# Designing a minibinder against a LysR family regulator

The target is a LysR family transcriptional regulator from Pseudomonadota, possibly just one domain of it: MGNMSAEWRGADLALLAALDVLLEEANVTRATARLHLSQPALSAQLARLRELIGDPLLLPAKNGRGMVPTARALALQGPLRGALRELQAARCVTAPRSIPRPTNARSRSSRATTAS

The starting binder has 64 residues: MSEIEEKLINIMNQMMAIERQIERLERKAKEDPEKAESIYEVINLLKKILKMLDKRYEKVAAQQ

Predicted complex (target, then binder):
């Protein structure tokens, strides 16, 4: 059971999971607790997400307390949560033994007679 | 299997899963025009992650 593979996978999905938790909590302290991260680590992930998306995602509330998601962050929240759930379900199954690409696979599996 | 080969396989598996998810989301956007804009926001994010994974794949492959 190799742990180095999990590090690479976790890093990319961890960004998506961090975004999902940040938007749900709208509170950095609660998000760090749920993600088991320090505040500097979560801030680095948020900075990376801002770069990837091109949006601030979370802004200080007008009353100076807490954070508020941007309109763009709210709009992507639902589809993001769905995509994350699907990716997590697919990831916990198997690693392919030898086939790295899914291109042109339709010709192998398209025996259209199975419906009859 | 070497450490490098394991890393490359894991990156490839992640890219394949993300590609499959993008295809699924594209179908969902067609079925639900009301949510299409927000679905495409997630698709674009996933495509950027694919680019990051592709660059990482090349970098790891070039190390050996």
């Amino acid at each position: 059971m190799g742990n180095m593979s999990a590090e690479w996978r976790g890093a990319d999905l961890a960004l998506l999971a961090a975004l999902d938790v940040l938007l749900e909590e709208a509170n950095v302290t609660r998000a760090t607790a749920r993600l088991h991260l320090s505040q500097p680590a979560l801030s680095a992930q948020l900075a990376r997400l801002r770069e990837l998306i091109g949006d601030p995602l979370l802004l200080p509330a007008k009353n100076g307390r807490g954070m508020v998601p941007t309109a763009r962050a709210l709009a992507l929240q639902g589809p993001l949560r769905g995509a994350l759930r699907e990716l997590q379900a697919a990831r916990c199954v198997t690693a392919p033994r030898s086939i790295p690409r899914p291109t042109n696979a339709r010709s192998r599996s398209s025996r259209a007679t199975t419906a009859s | 299997m070497s450490e490098i080969e394991e890393k490359l396989i894991n990156i490839m598996n992640q890219m394949m899963a993300i590609e499959r998810q993008i295809e699924r989301l594209e179908r969902k956007a067609k079925e639900d025009p009301e949510k299409a804009e927000s679905i495409y926001e997630v698709i674009n994010l996933l495509k950027k992650i694919l680019k990051m994974l592709d660059k990482r794949y090349e970098k790891v492959a070039a190390q050996q």

The site is mostly helical. On the target, Leu16, Leu52, Ile53, Leu76, Pro79, Leu80 and Leu87 offer a hydrophobic surface, accompanied by the charges of Asp12, Arg72, Glu86 and Arg91. The binder meets it with two helices.

All structures here, and all verdicts on whether binding rises, falls or holds, come from computation rather than measurement. Each round mutates the template, meaning the best design so far, and is compared with it.

## Round 1

What does M12Y do in the binder's first helix?

Predicted binding is essentially unchanged, so the template stays. Binder Met12 rests against target Pro100, and tyrosine reaches Pro96 as well. Aromatic rings often pair well with proline, but the added contact brings no evident benefit.

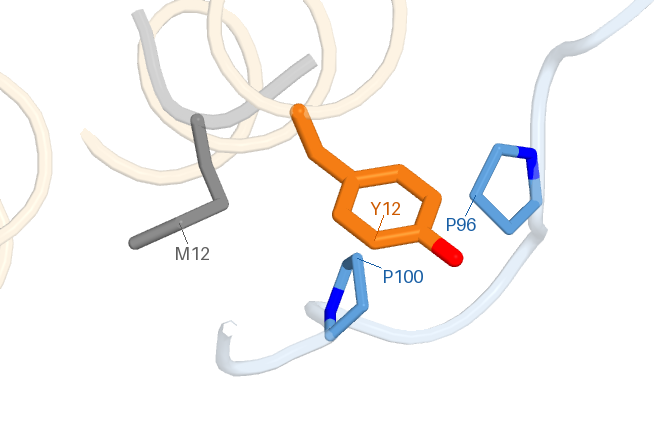
M12Y beside target Pro96 and Pro100, with the old side chain gray, the new one orange and target residues blue. These views use one predicted model apiece and draw its polar contacts as dashes; some don't hold up in repeat predictions, and the text doesn't count them.

## Round 2

How do Q14D and E58K fare together?

The pair is predicted to boost binding greatly and becomes the template. In the first helix, binder Gln14 only grazes target Trp8, whereas Asp14 lies against Leu13 and forms a salt bridge with Arg91. Binder position 58, in the second helix, makes no lasting contact either way, and binder Gln21 loses target Ala83. The new charge pair is the likeliest cause, though neither mutation is tested alone.

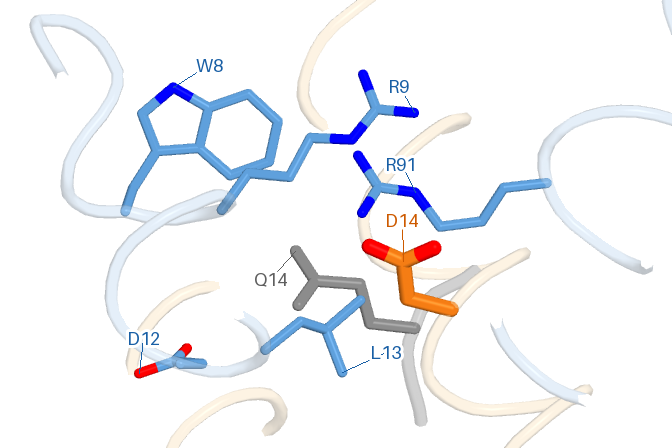
Q14D with target Trp8, Leu13 and Arg91.

## Round 3

What follows from combining L25F with R56S?

The variant ranks far lower and is dropped. Binder Leu25, in the first helix, just brushes target Ala83, while Arg56, in the second, forms a salt bridge with target Asp12. Serine cannot supply that charge, and phenylalanine adds bulk. Either could matter, and the model finds no reliable placement for the variant.

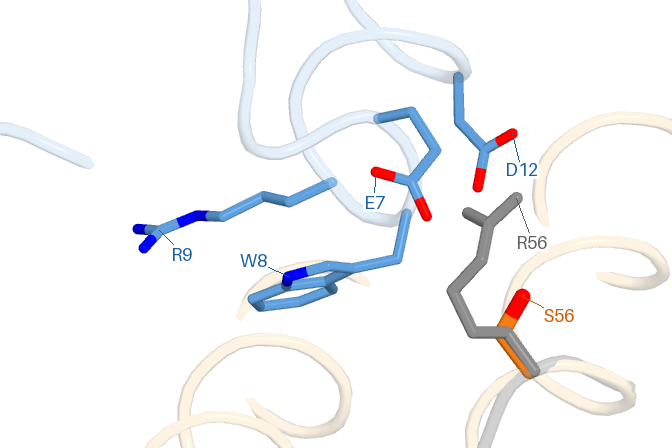
R56S near target Arg9 and Asp12, with the variant laid onto the earlier pose.

## Round 4

Where do D14H and M52E leave the design?

It is far inferior by the score, and the template stands. Histidine removes the binder's negative partner for target Arg91. In the second helix, binder Met52 lies against target Asp12, so glutamate could bring like charges together. Both explanations are inferences, since the variant's pose is uncertain.

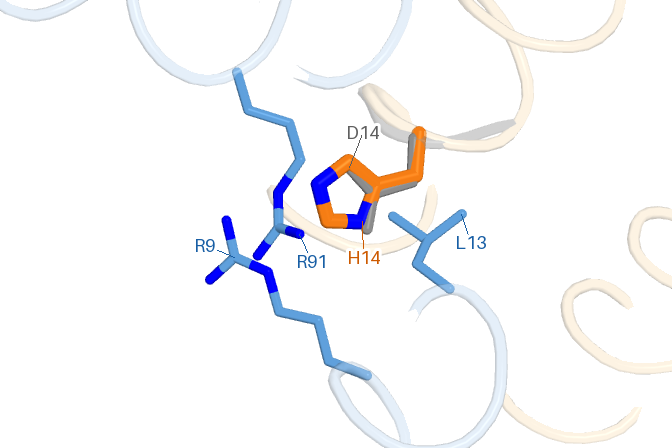
D14H near target Leu13 and Arg91, with the variant laid onto the earlier pose.

## Round 5

What is the effect of I49N in the second helix?

The modelled interaction gets much weaker, so the binder keeps Ile49. Both side chains touch target Asp12, and the contacts alone do not explain the drop. Asparagine is polar and a poorer helix former, which may suit it badly so near the target's leucines.

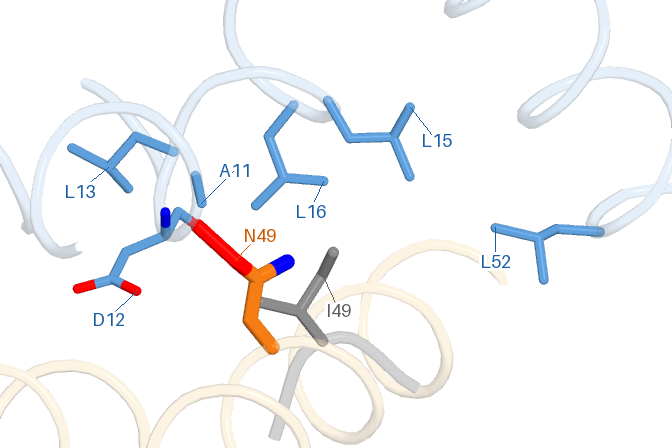
I49N among target Asp12, Leu13, Leu15, Leu16 and Leu52.

## Round 6

How does the binder respond to V42W with K48L?

These second-helix mutations are predicted to diminish binding sharply and are discarded. Binder Val42 nestles against target Leu76, Pro79 and Leu80, where tryptophan may be too large. Binder Lys48 lies along target Leu52 and hydrogen-bonds to its backbone, which a leucine side chain cannot do. No dependable pose emerges, and the two effects cannot be separated.

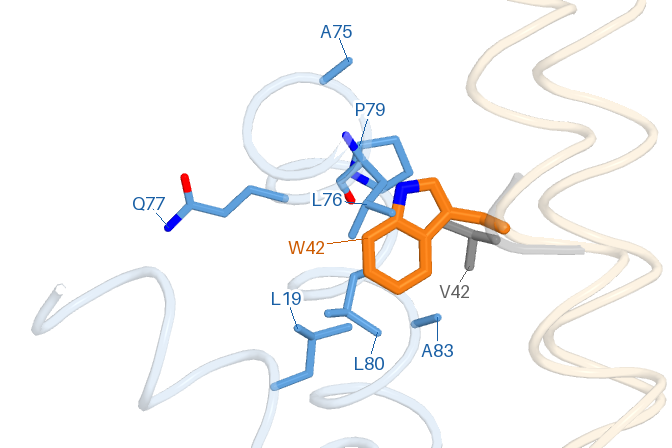
V42W near target Leu76, Pro79 and Leu80, with the variant laid onto the earlier pose.

## Round 7

What happens when D14W accompanies R56S?

This design ranks far below the template, which is retained. The binder gives up the charges that pair with target Arg91 and Asp12, and the model cannot place it with confidence. Losing both salt bridges is a plausible cause, although tryptophan's bulk could contribute.

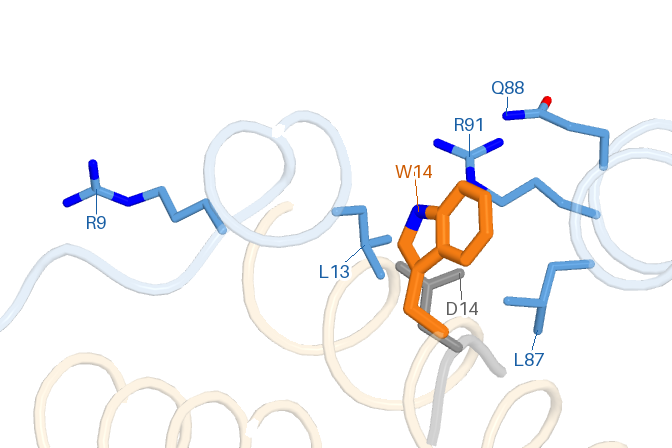
D14W with target Leu13, Leu87 and Arg91.

## Round 8

What comes of L45I and K48N in the second helix?

Predicted binding falls steeply, and neither mutation is kept. Binder Leu45 fits against target Leu16, Leu52 and Ile53. Isoleucine is similarly hydrophobic but branches closer to the backbone, while asparagine may be too short to repeat binder Lys48's hydrogen bond to target Leu52. With no trustworthy pose, either remains a candidate.

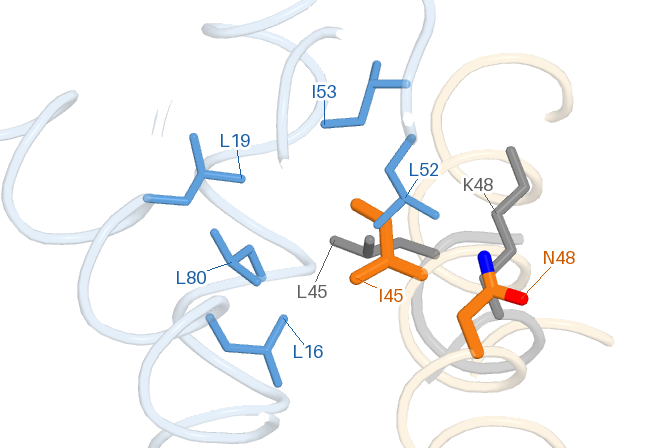
L45I and K48N with target Leu16, Leu52 and Ile53.

## Round 9

How does a variant carrying V42M and L46Q compare?

By the score it is greatly inferior, leaving the template in place. Methionine lengthens the binder side chain facing target Leu76, Pro79 and Leu80. One turn along the helix, binder Leu46 skims target Leu16, Ala83 and Leu87, nonpolar surroundings for a glutamine. Crowding or misplaced polarity may be responsible, but the binder's position is unresolved.

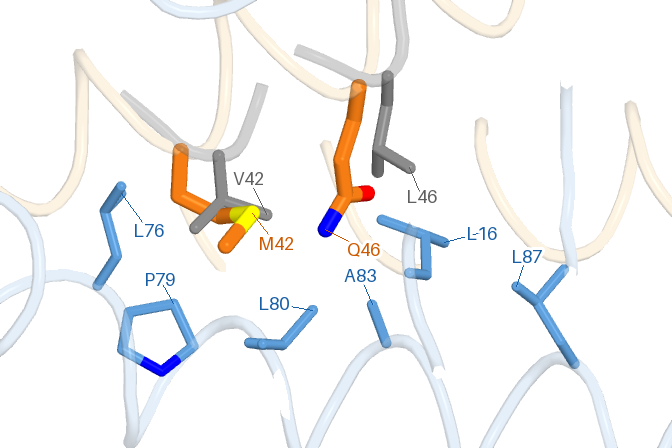
V42M and L46Q with target Leu16, Pro79, Leu80 and Leu87.

## Round 10

What does E41D change in the second helix?

The modelled interaction gets stronger, and this design becomes the template. Binder Asp41 keeps the salt bridge that Glu41 makes with target Arg72, and the binder shifts on the target. The shorter side chain may allow a better fit while preserving the charge pair.

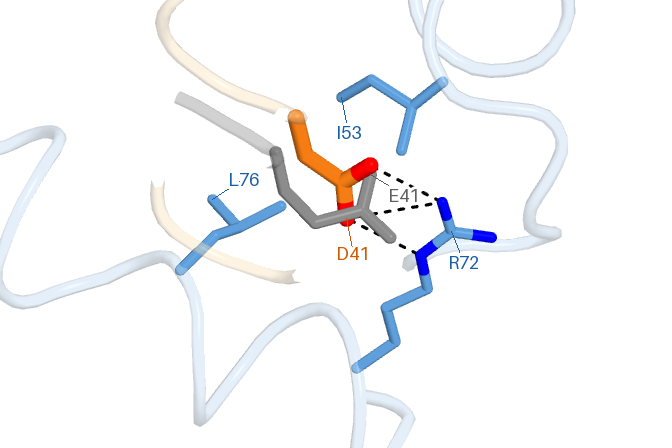
E41D with target Ile53, Arg72 and Leu76.

## Round 11

What is the result of N10H plus L45R?

The pair ranks much lower and is set aside. Binder Asn10, in the first helix, hardly meets target Arg9, but Leu45 now sits against target Leu16, Leu49 and Leu52. Burying arginine's charge among those leucines is the more likely problem, though the mutations come together and yield no convincing pose.

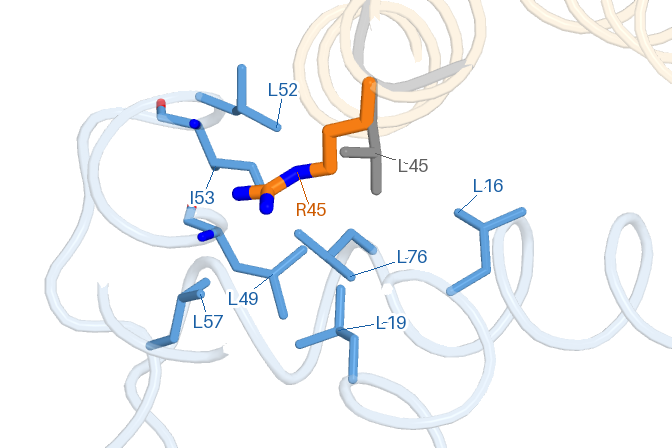
L45R near target Leu16, Leu49 and Leu52, with the variant laid onto the earlier pose.

## Round 12

How does S38I play out in the second helix?

It is predicted to diminish binding heavily, so the binder keeps Ser38. Isoleucine touches target Ala75 and Leu76 just as serine does, but binder Ile39 loses target Pro79 and binder Val42 loses target Leu80. The larger, branched side chain may push its neighbors off the surface.

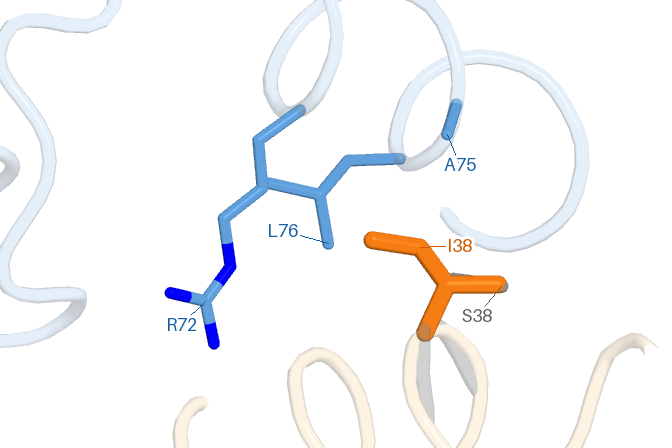
S38I with target Ala75 and Leu76, with the old binder laid onto the new pose.

## Round 13

And what about S38T at the same position?

It too is far inferior by the score and is not adopted. Binder Thr38 holds on to target Ala75 but loses Leu76. Threonine retains a hydroxyl yet branches like isoleucine, suggesting that this spot has little room for a branch.

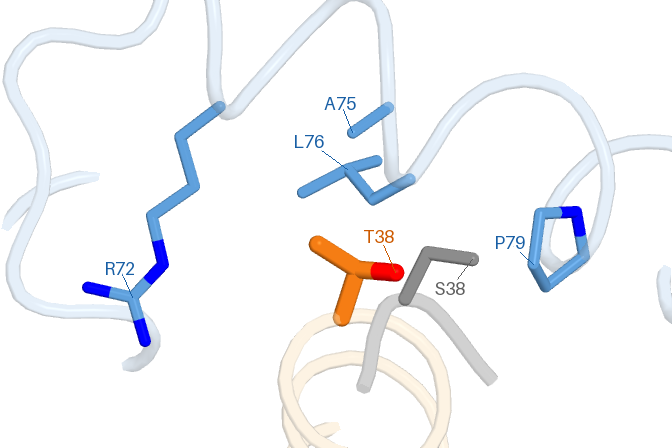
S38T with target Ala75, Leu76 and Pro79.

## Round 14

What do I18V and Q21E do in the first helix?

Together they rank higher and form the new template. Binder Val18 only grazes target Leu13 and Leu87, against which Ile18 rests. Binder Glu21 keeps target Ala83 and Glu86, loses Leu87 and sits close to Glu86's like charge. These contacts do not explain the gain. The pose also shifts, perhaps improving the fit elsewhere, and neither mutation can be credited alone.

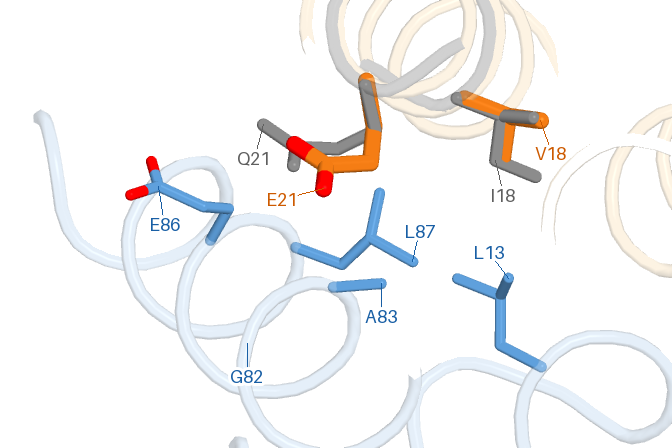
Q21E and I18V with target Leu13, Ala83, Glu86 and Leu87, with the old binder laid onto the new pose.

## Round 15

How do N10E and R56K affect the design?

The modelled interaction weakens, and the template is unchanged. Binder Glu10 gains a salt bridge to target Arg9, where Asn10 has no stable contact. Binder Lys56, however, scarcely reaches target Gly10 and Asp12, losing arginine's salt bridge. The lost pair may be worth more than the new one, with arginine's reach and shape mattering alongside its charge.

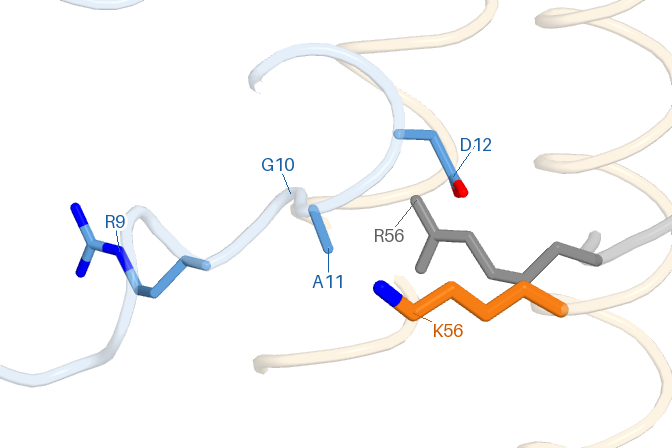
R56K with target Gly10 and Asp12.

## Round 16

What is the outcome of A17L with L53M?

The variant ranks about level and is not carried forward. In the first helix, binder Leu17 leans on target Ala90 and Arg91, whereas Ala17 only brushes Leu87 and Ala90. In the second, binder Met53 keeps target Asp12 and adds Leu13. The extra packing brings no net predicted gain.

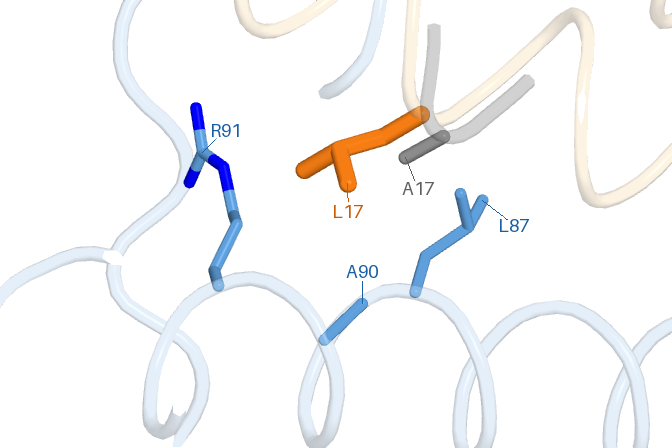
A17L with target Leu87, Ala90 and Arg91.

## Round 17

What do N13T and Q63L amount to?

Predicted binding holds roughly steady, and the template remains. Neither binder position, 13 in the first helix or 63 near the end of the second, makes persistent contact with the target before or after, which probably explains the tolerance.

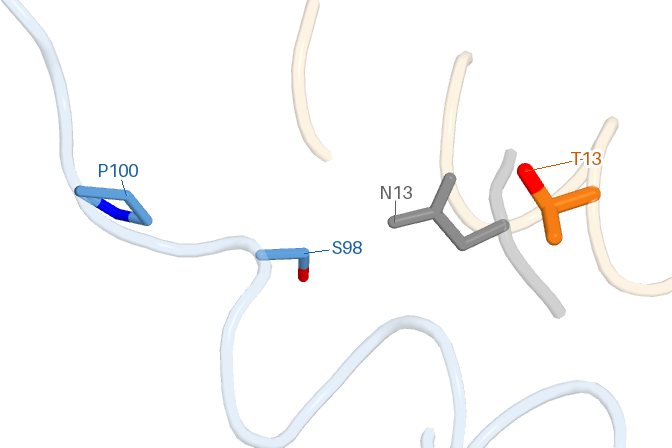
N13T with target Ser98 and Pro100.

## Round 18

How does S38T fare on the current template?

It ranks lower and is left out. Here binder Ser38 hydrogen-bonds to the backbone of target Ala75. Threonine still touches Ala75 and adds Pro79, but that bond disappears and binder Ile39 loses target Pro79. As in rounds 12 and 13, a branch at this position seems to disturb a close fit.

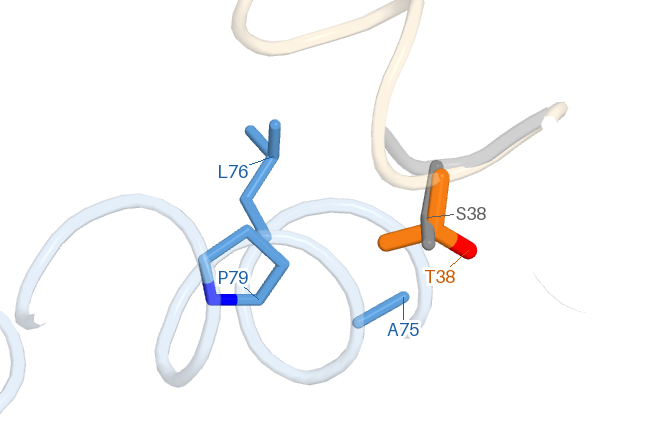
S38T with target Ala75 and Pro79, with the old binder laid onto the new pose.

## What this target wants from a binder

The best design overall comes from round 14: MSEIEEKLINIMNDMMAVEREIERLERKAKEDPEKAESIYDVINLLKKILKMLDKRYKKVAAQQ

It carries Q14D, I18V, Q21E, E41D and E58K, ranks far above the start and has a confidently predicted interface.

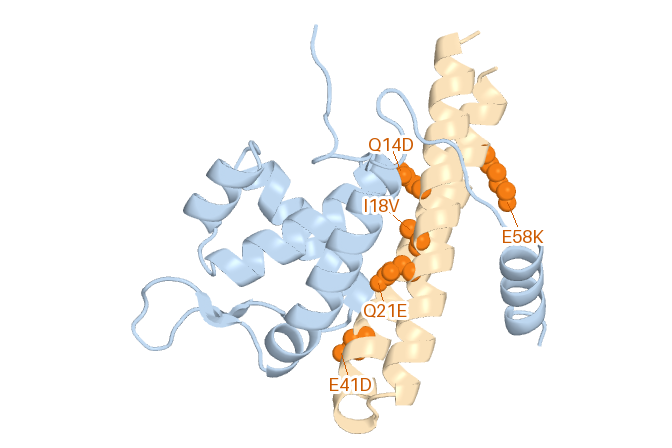
The final complex, with the target pale blue, the binder pale orange and side chains that differ from the start as orange spheres.

The predictions favor a hydrophobic face on the binder's second helix. Binder Ile39 and Val42 cover target Pro79, with Val42 also reaching Leu80. Binder Leu45 meets target Leu16, Leu52 and Ile53, and binder Leu46 adds to the contact with Leu16. Binder Ile49, Met52 and Leu53 surround target Asp12.

Around this face, they favor matched charges: binder Asp14 with target Arg91, the short binder Asp41 with target Arg72, and binder Arg56 with target Asp12. A small serine at binder position 38 and a long lysine at 48 hydrogen-bond to the target backbone at Ala75 and Leu52, respectively. Binder Val18 and Glu21 are favored as a pair, for reasons that remain unclear.

The clearest things to avoid are branched side chains at binder position 38 and a polar asparagine at 49, each tested alone. Paired mutations also argue, less directly, against enlarging binder Val42, reshaping or charging Leu45, and replacing Asp14, Lys48 or Arg56. Added contacts at the margins bring no evident gain, so the predictions favor preserving the close fit and its salt bridges over simply covering more surface.